Our target is an (S)-ureidoglycine aminohydrolase cupin domain-containing protein from Rhodocyclaceae, possibly just one domain of it: MSRIVSFNESSAAPEAFAPAAERIVSGNPQQVALNHYEGADGRLLAGEWRCDPGAWRLVYDPDEYEFCQILEGHIRLTDEAGRAREYRAGDAFVIEAGFRGTWETLSYCRKHYVICRIPAA

Our starting binder is a nanobody of 118 residues: EVQLVESGGGLVQPGGSLRLSCAASGFTFSYYDMSWVRQAPGKGLEWIGRIRYSGSTDYNPSLQSLVTISRDNSKNTLYLQMNSLRAEDTATYYCARENFFTKELAYWGQGTTVTVSS

Backbone model:
Amino acid sequence: MSRIVSFNESSAAPEAFAPAAERIVSGNPQQVALNHYEGADGRLLAGEWRCDPGAWRLVYDPDEYEFCQILEGHIRLTDEAGRAREYRAGDAFVIEAGFRGTWETLSYCRKHYVICRIPAA
Amino acid sequence: EVQLVESGGGLVQPGGSLRLSCAASGFTFSYYDMSWVRQAPGKGLEWIGRIRYSGSTDYNPSLQSLVTISRDNSKNTLYLQMNSLRAEDTATYYCARENFFTKELAYWGQGTTVTVSS
Repeated sequence: MSRIVSFNESSAAPEAFAPAAERIVSGNPQQVALNHYEGADGRLLAGEWRCDPGAWRLVYDPDEYEFCQILEGHIRLTDEAGRAREYRAGDAFVIEAGFRGTWETLSYCRKHYVICRIPAA
Repeated sequence: EVQLVESGGGLVQPGGSLRLSCAASGFTFSYYDMSWVRQAPGKGLEWIGRIRYSGSTDYNPSLQSLVTISRDNSKNTLYLQMNSLRAEDTATYYCARENFFTKELAYWGQGTTVTVSS
């Protein structure tokens, strides 16, 4: 039976990180995540992520999906075919398993996220 | 506090086998993808492979036939089995935990040294 987990009442410790230098395309995208929820035996994570301006290459594992709700800032996602989409505060999107492309944080960004690991049948 | 402690290194003859262990504490081990990495004396880091939370594995293609990665979630322990060892496999071997977001290896053990020598 599940319980309600409020981000405002969570004790998640901030974790700071950055992409490896060889994956960085531009800027200095320093990141912080507060992973407020870990459940379903590690298959579901939820929290808040923050990022300084910069761009880096992304590769999602074959079972990983991410819902993103931008709270603040401006980002651009570009796929391997070069198709770009931009998102701003109030926008939401899903990054599907196996996505490859580039995330660019155009201005300081905060987002809520849900990451799901959904194994293939 | 995340801690990773490797063990099982030592001197081994060419052609021999060795199993390394990595004891994990301070986090829910079964939820995280883990990797083994090695560094030969005077050389850079070489990624060996990863094991997912689910148990599935990915290997460096150049090492795939020589190594097997496994995990025992009930003991919070990661393993590296190495076979048919050669002098070039002499290195310090590290286990590491992935960052969930970047897939970078964010937490590392101190390493265990394997020397392959006749």

Let's begin with the site, numbering each chain sequentially rather than by an antibody scheme. The target offers a hydrophobic pocket lined by Phe17, Ala33, Trp49, Tyr113 and Ile115, where the binder places Phe101 of CDR3. Nearby, an acidic patch of target Asp61, Asp63 and Glu64 faces basic side chains from CDR2 and CDR3, while target Arg117 meets all three loops. Everything I say about binding, structures and outcomes alike, is computed rather than measured. Each variant is built on the best design so far, the incumbent, and compared with it.

We first model D33K, and it appears to impair binding. In CDR1, Asp33 sits close to the like charge of target Asp61 but forms a salt bridge with target Arg117. Lysine pairs with target Asp61 and Glu64 instead, and binder Arg52 loses its bridge to target Asp63. The new pairs apparently fail to repay the old ones, so Asp33 stays.

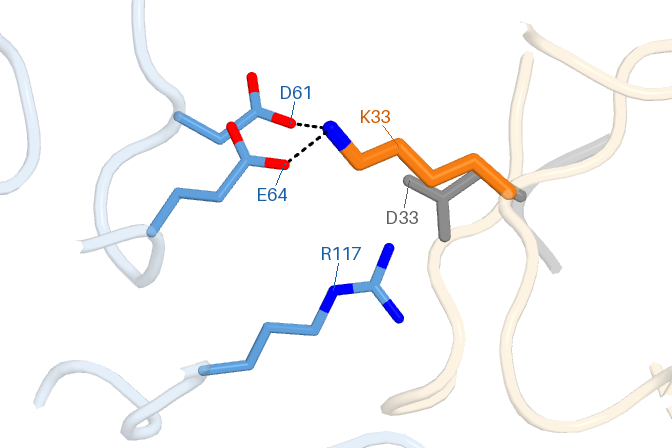
Here is D33K with target Asp61, Glu64 and Arg117, the old side chain gray, the new one orange and the target's residues blue. Each close-up shows one of several predicted models, with close polar atoms joined by dashes; a bond that most other predictions lack is treated as absent in the text.

Per the model, S30I+T102I probably leaves affinity about the same. Position 30 in CDR1 has no lasting contact either way. In CDR3, Ile102 keeps threonine's contacts with target Phe17, Pro19 and Arg23 and also reaches Ala18. The extra packing brings no evident benefit, and we keep the incumbent.

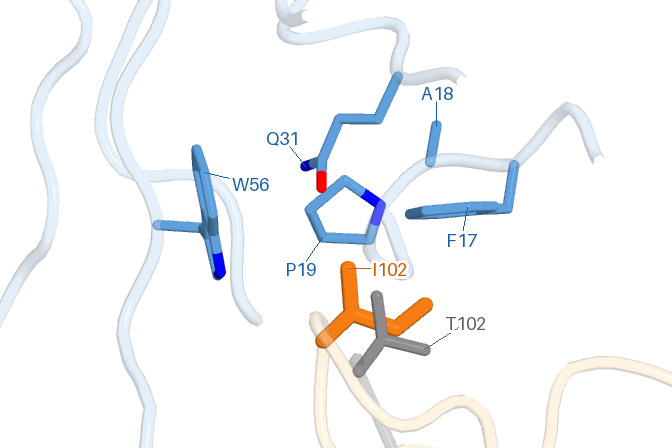
This is T102I among target Phe17, Ala18, Pro19, Gln31 and Trp56.

Introduced into the incumbent, R50Y+R97T+Y107S produces a large loss in predicted binding. Two salt bridges are removed, from CDR2's Arg50 to target Asp61 and from CDR3's Arg97 to target Glu15, which binder Tyr107 only grazes. Losing those pairs is a plausible cause, but the variant cannot be placed reliably on the target.

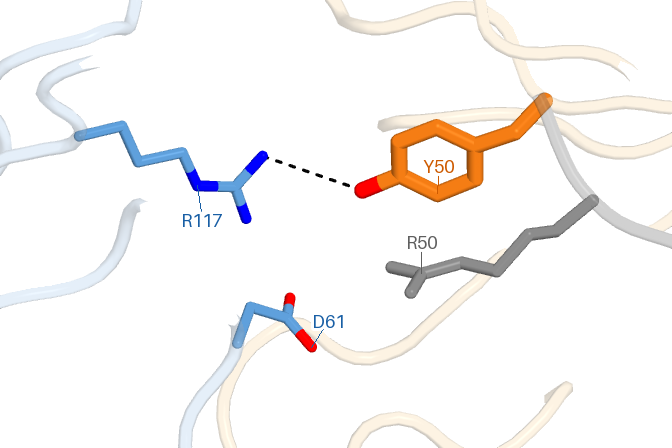
R50Y appears beside target Asp61 and Arg117.

Next we model Y31R+D33R+N99D, and it appears to impair binding severely, leaving no trustworthy pose. In the incumbent, Tyr31 rests against target Asp41 and Gly42, Asp33 pairs with target Arg117, and Asn99 in CDR3 hydrogen-bonds to target Glu15. The last two mutations could each turn an attraction into a repulsion.

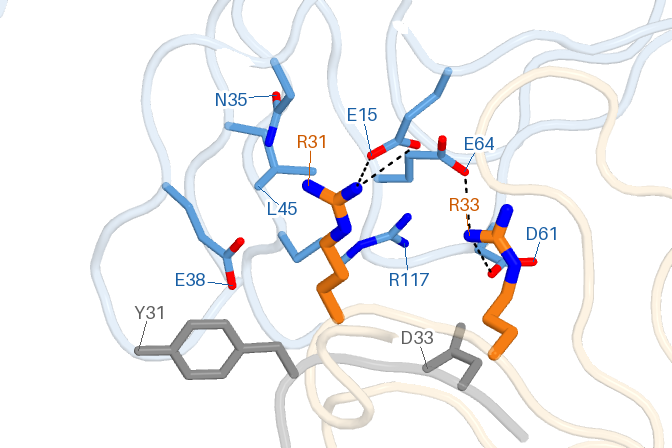
Y31R and D33R are drawn with target residues including Glu38, Asp61, Glu64 and Arg117.

Per the model, R97Q+N99D probably lowers affinity a great deal. Both original CDR3 residues engage target Glu15. With the pose uncertain, I can only infer that removing a positive charge and adding a negative one suits that glutamate poorly.

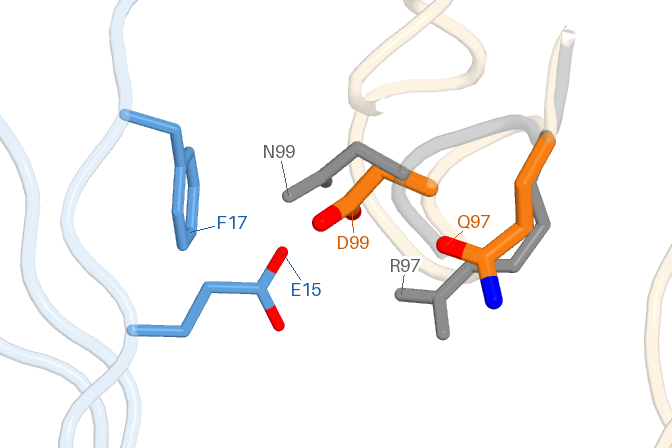
R97Q+N99D is laid onto the incumbent's pose, next to target Glu15 and Phe17.

Introduced into the incumbent, Y31R+Y32H+E104F produces a steep drop in predicted binding. Binder Tyr32 ordinarily hydrogen-bonds to target Glu38, and Glu104 in CDR3 pairs with target Arg23, which phenylalanine cannot do. Tyr31's packing in CDR1 is also at stake. No dependable structure emerges, and we cannot divide the blame.

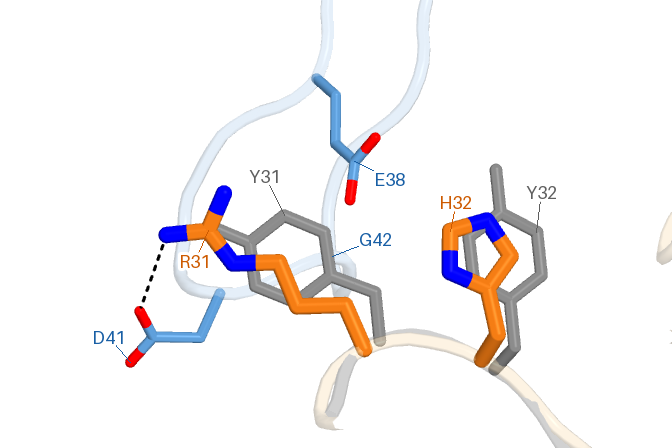
Here are Y31R and Y32H with target Glu38, Asp41 and Gly42.

What we model now is R52H, and it appears to weaken binding. In CDR2, Arg52 bridges both Asp61 and Asp63 of the target. Histidine is shorter and mostly neutral, so it probably cannot do that job, although its placement is unresolved. The starting design remains the incumbent.

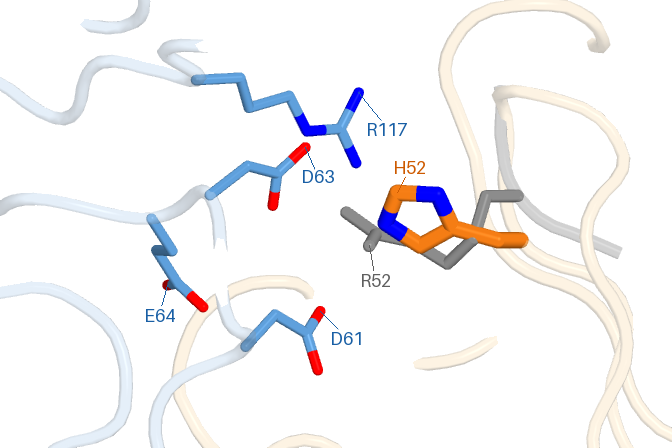
R52H is shown with target Asp61, Asp63, Glu64 and Arg117.

Per the model, Y31H probably boosts affinity. Like tyrosine, binder His31 lies against target Asp41 and Gly42 and bonds through its backbone to target Arg117. It adds hydrogen bonds to target Glu38 and the backbone of Gly42, so a smaller polar residue may fit this polar edge better. This variant becomes the incumbent.

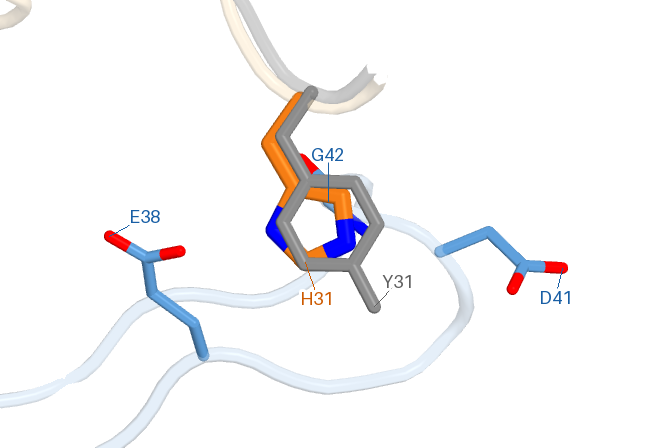
This is Y31H beside target Glu38, Asp41 and Gly42.

Introduced into that incumbent, H31S+E104D produces a gain in predicted binding. Binder Ser31 gives up histidine's side-chain contacts, keeping only the backbone bond to target Arg117. Binder Asp104 does what glutamate was doing: it touches target Pro19 and Ala20, bonds to the Ala20 backbone and pairs with Arg23. The contacts don't explain the gain, though they suggest histidine's extra bonds are dispensable. We carry both mutations forward.

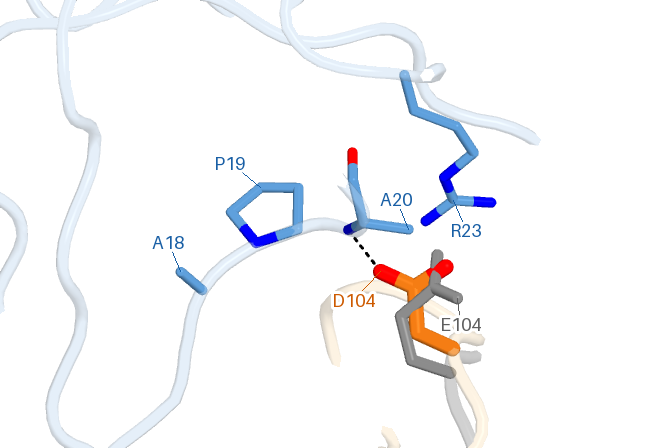
E104D appears with target Ala18, Pro19, Ala20 and Arg23.

We then model E98R+F101H+A106E, all in CDR3, and it appears to enhance binding. Binder Glu98 holds a negative charge near target Asp61, whereas arginine forms salt bridges with target Asp61 and Glu64 and bonds to the Val59 backbone. Binder His101 stays in the pocket but loses target Ile115, and position 106, previously out of contact, now puts an acid near target Glu15. The loop adjusts too: Thr102 trades its backbone bond with target Arg23 for one with Trp56, and binder Lys103 leaves target Asp61 and settles against Leu58 and Tyr60. The charge reversal is an appealing explanation, but nothing isolates it. All three mutations enter the incumbent.

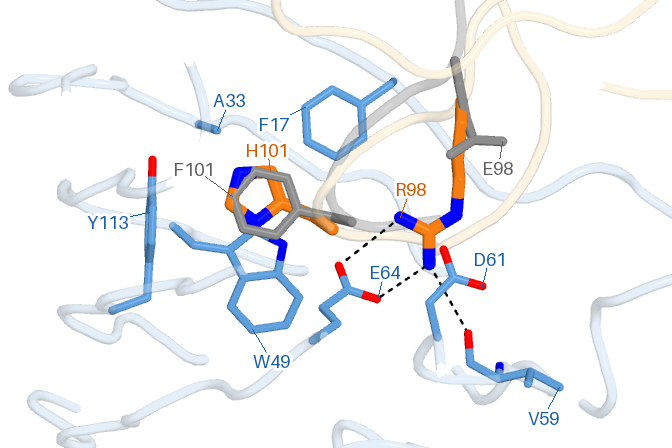
F101H and E98R are drawn with target residues including Phe17, Trp49, Asp61, Glu64 and Tyr113.

Per the model, Y53D probably lowers affinity. In CDR2, Tyr53 leans on target Arg43 and Arg117 and hydrogen-bonds to Asp63. Aspartate merely brushes target Asp41, Gly42 and Arg43, and binder Ser31 and Phe100 lose hold of target Arg117. An acid might seem a natural partner for arginines, but here the ring's reach and surface seem to matter more.

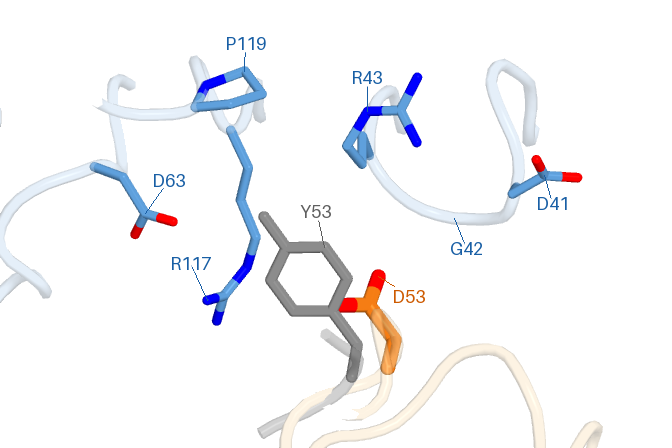
Here is Y53D with target residues including Arg43, Asp63 and Arg117.

Introduced into the incumbent, R98Y+D104M produces a large loss in computed binding. Binder Tyr98 finds no stable partner where arginine held the acidic patch. Position 104 leaves target Ala20 and Arg23, its methionine meeting Phe17 instead. The pose shifts, and binder Arg52 loses its bridge to target Asp63, suggesting that one or both original residues help position the nanobody.

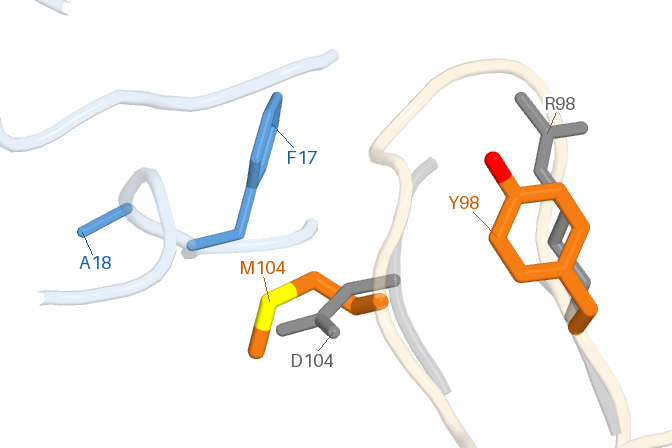
R98Y+D104M is shown with target Phe17 and Ala18, the incumbent laid onto the variant's pose.

What we model here is Y53E+F100D+D104M, and it appears to impair binding greatly. The nanobody moves, Glu53 is left without a lasting contact, and Met104 lacks the bond to target Ala20. In CDR3, Phe100 normally covers target Leu45, Ile115 and Arg117. Aspartate keeps only Leu45 and approaches target Glu64, plausibly an unwelcome setting for a negative charge.

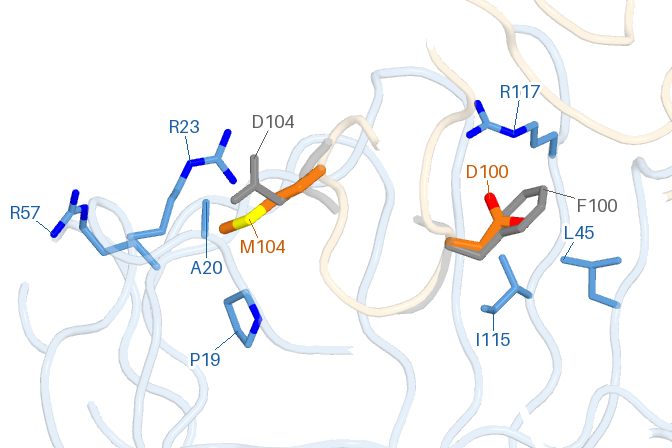
F100D and D104M appear with target residues including Pro19, Arg23, Leu45, Ile115 and Arg117.

Per the model, D33N+T102S+Y107W probably cuts affinity sharply. Binder Asn33 gains a hydrogen bond to target Asp61 but forfeits the bridge to Arg117. Binder Ser102, a methyl group smaller, loses target Phe17. In this incumbent Tyr107 touches and hydrogen-bonds to target Glu15, and tryptophan does neither. Any of these losses could contribute.

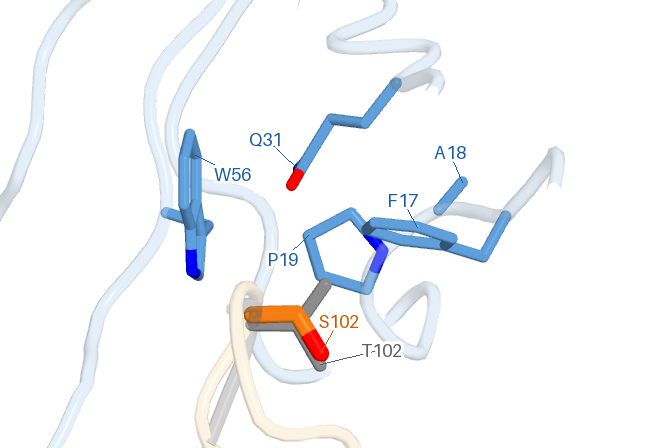
This is T102S among target Phe17, Ala18, Pro19, Gln31 and Trp56.

Introduced into the incumbent, F100Y+T102Y+D104W produces a heavy loss in predicted binding. Binder Tyr100 gains a hydrogen bond to target Arg117 but loses Ile115, binder Tyr102 adds contacts with target Ala18 and Trp56, and binder Trp104 drops the bond to target Ala20. Meanwhile the binder's Ser31, Arg52 and Tyr53 each lose a contact, so a bulkier CDR3 may come at the other loops' expense.

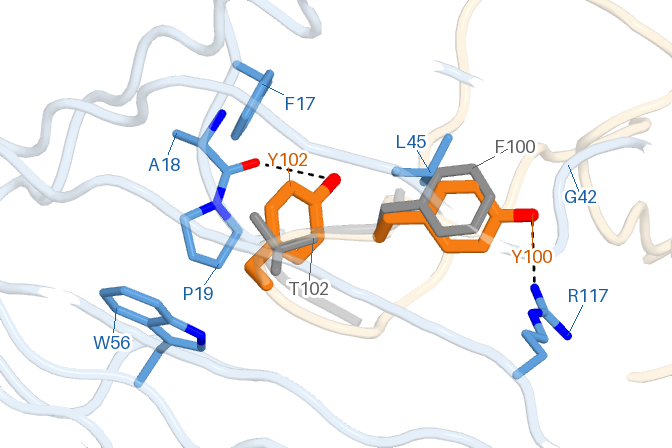
T102Y and F100Y are drawn with target residues including Phe17, Ala18, Leu45, Trp56 and Arg117.

Next we model S31R+R50L+R98S, and it appears to impair binding severely. Binder Arg31 gains a salt bridge to target Glu38, but Leu50 and Ser98 of the binder fall out of contact, and its Arg52 loses both bridges. One new pair at the edge seems poor compensation for three arginines leaving the acidic patch.

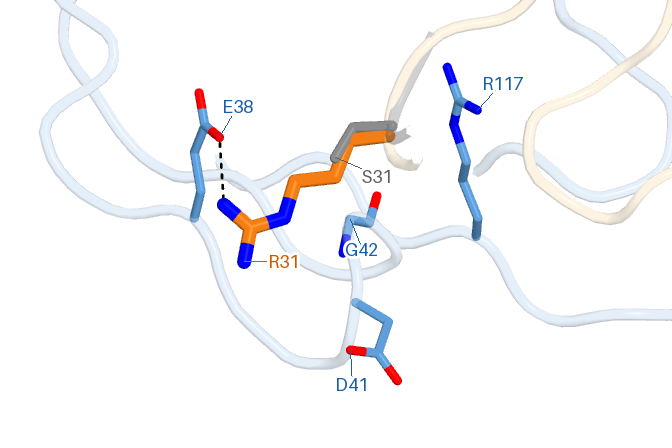
S31R is shown with target Glu38, Asp41, Gly42 and Arg117.

Per the model, T102S+D104L probably lowers affinity by a wide margin. In the incumbent, Thr102 rests on target Phe17 and Pro19, and Asp104 engages target Ala20 and Arg23. Trimming one and making the other hydrophobic may loosen this stretch of CDR3, though there is no reliable pose to check.

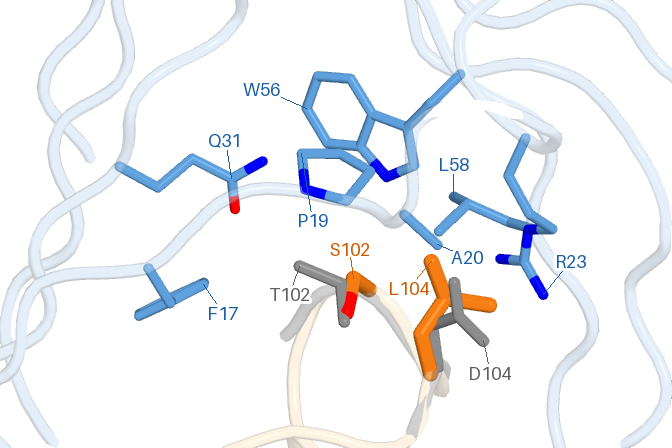
Here is T102S+D104L with target residues including Phe17, Pro19, Ala20 and Arg23.

The best design overall therefore carries Y31S+E98R+F101H+E104D+A106E. It is predicted to bind far better than the start, with moderate confidence in its interface, and it reads: EVQLVESGGGLVQPGGSLRLSCAASGFTFSSYDMSWVRQAPGKGLEWIGRIRYSGSTDYNPSLQSLVTISRDNSKNTLYLQMNSLRAEDTATYYCARRNFHTKDLEYWGQGTTVTVSS

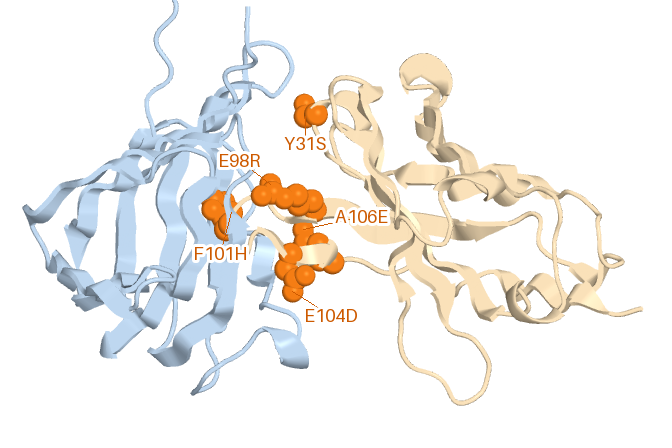
The whole final complex has the target in pale blue and the binder in pale orange, with side chains that differ from the start as orange spheres.

So what does this target want? The predictions favor positive charge facing its acids: binder Arg50, Arg52, Arg98 and Lys103 at the acidic patch, and binder Arg97, with Tyr107 alongside, at target Glu15. Around target Arg117, they favor an acid at binder position 33 and aromatic rings, as in the binder's Tyr53 and Phe100. The pocket accepts a ring at binder position 101, either phenylalanine or histidine. Elsewhere on the binder, they favor a smallish polar residue at 31, threonine or isoleucine at 102, and an acid at 104.

They disfavor stripping away the arginines, putting acids at binder positions 53, 99 or 100, and making 104 hydrophobic. Most of these preferences come from combined mutations, so the firmest are those tested singly, at 31, 33, 52 and 53. Above all, the predictions favor adding contacts only where the binder keeps its hold on the acidic patch and on target Arg117.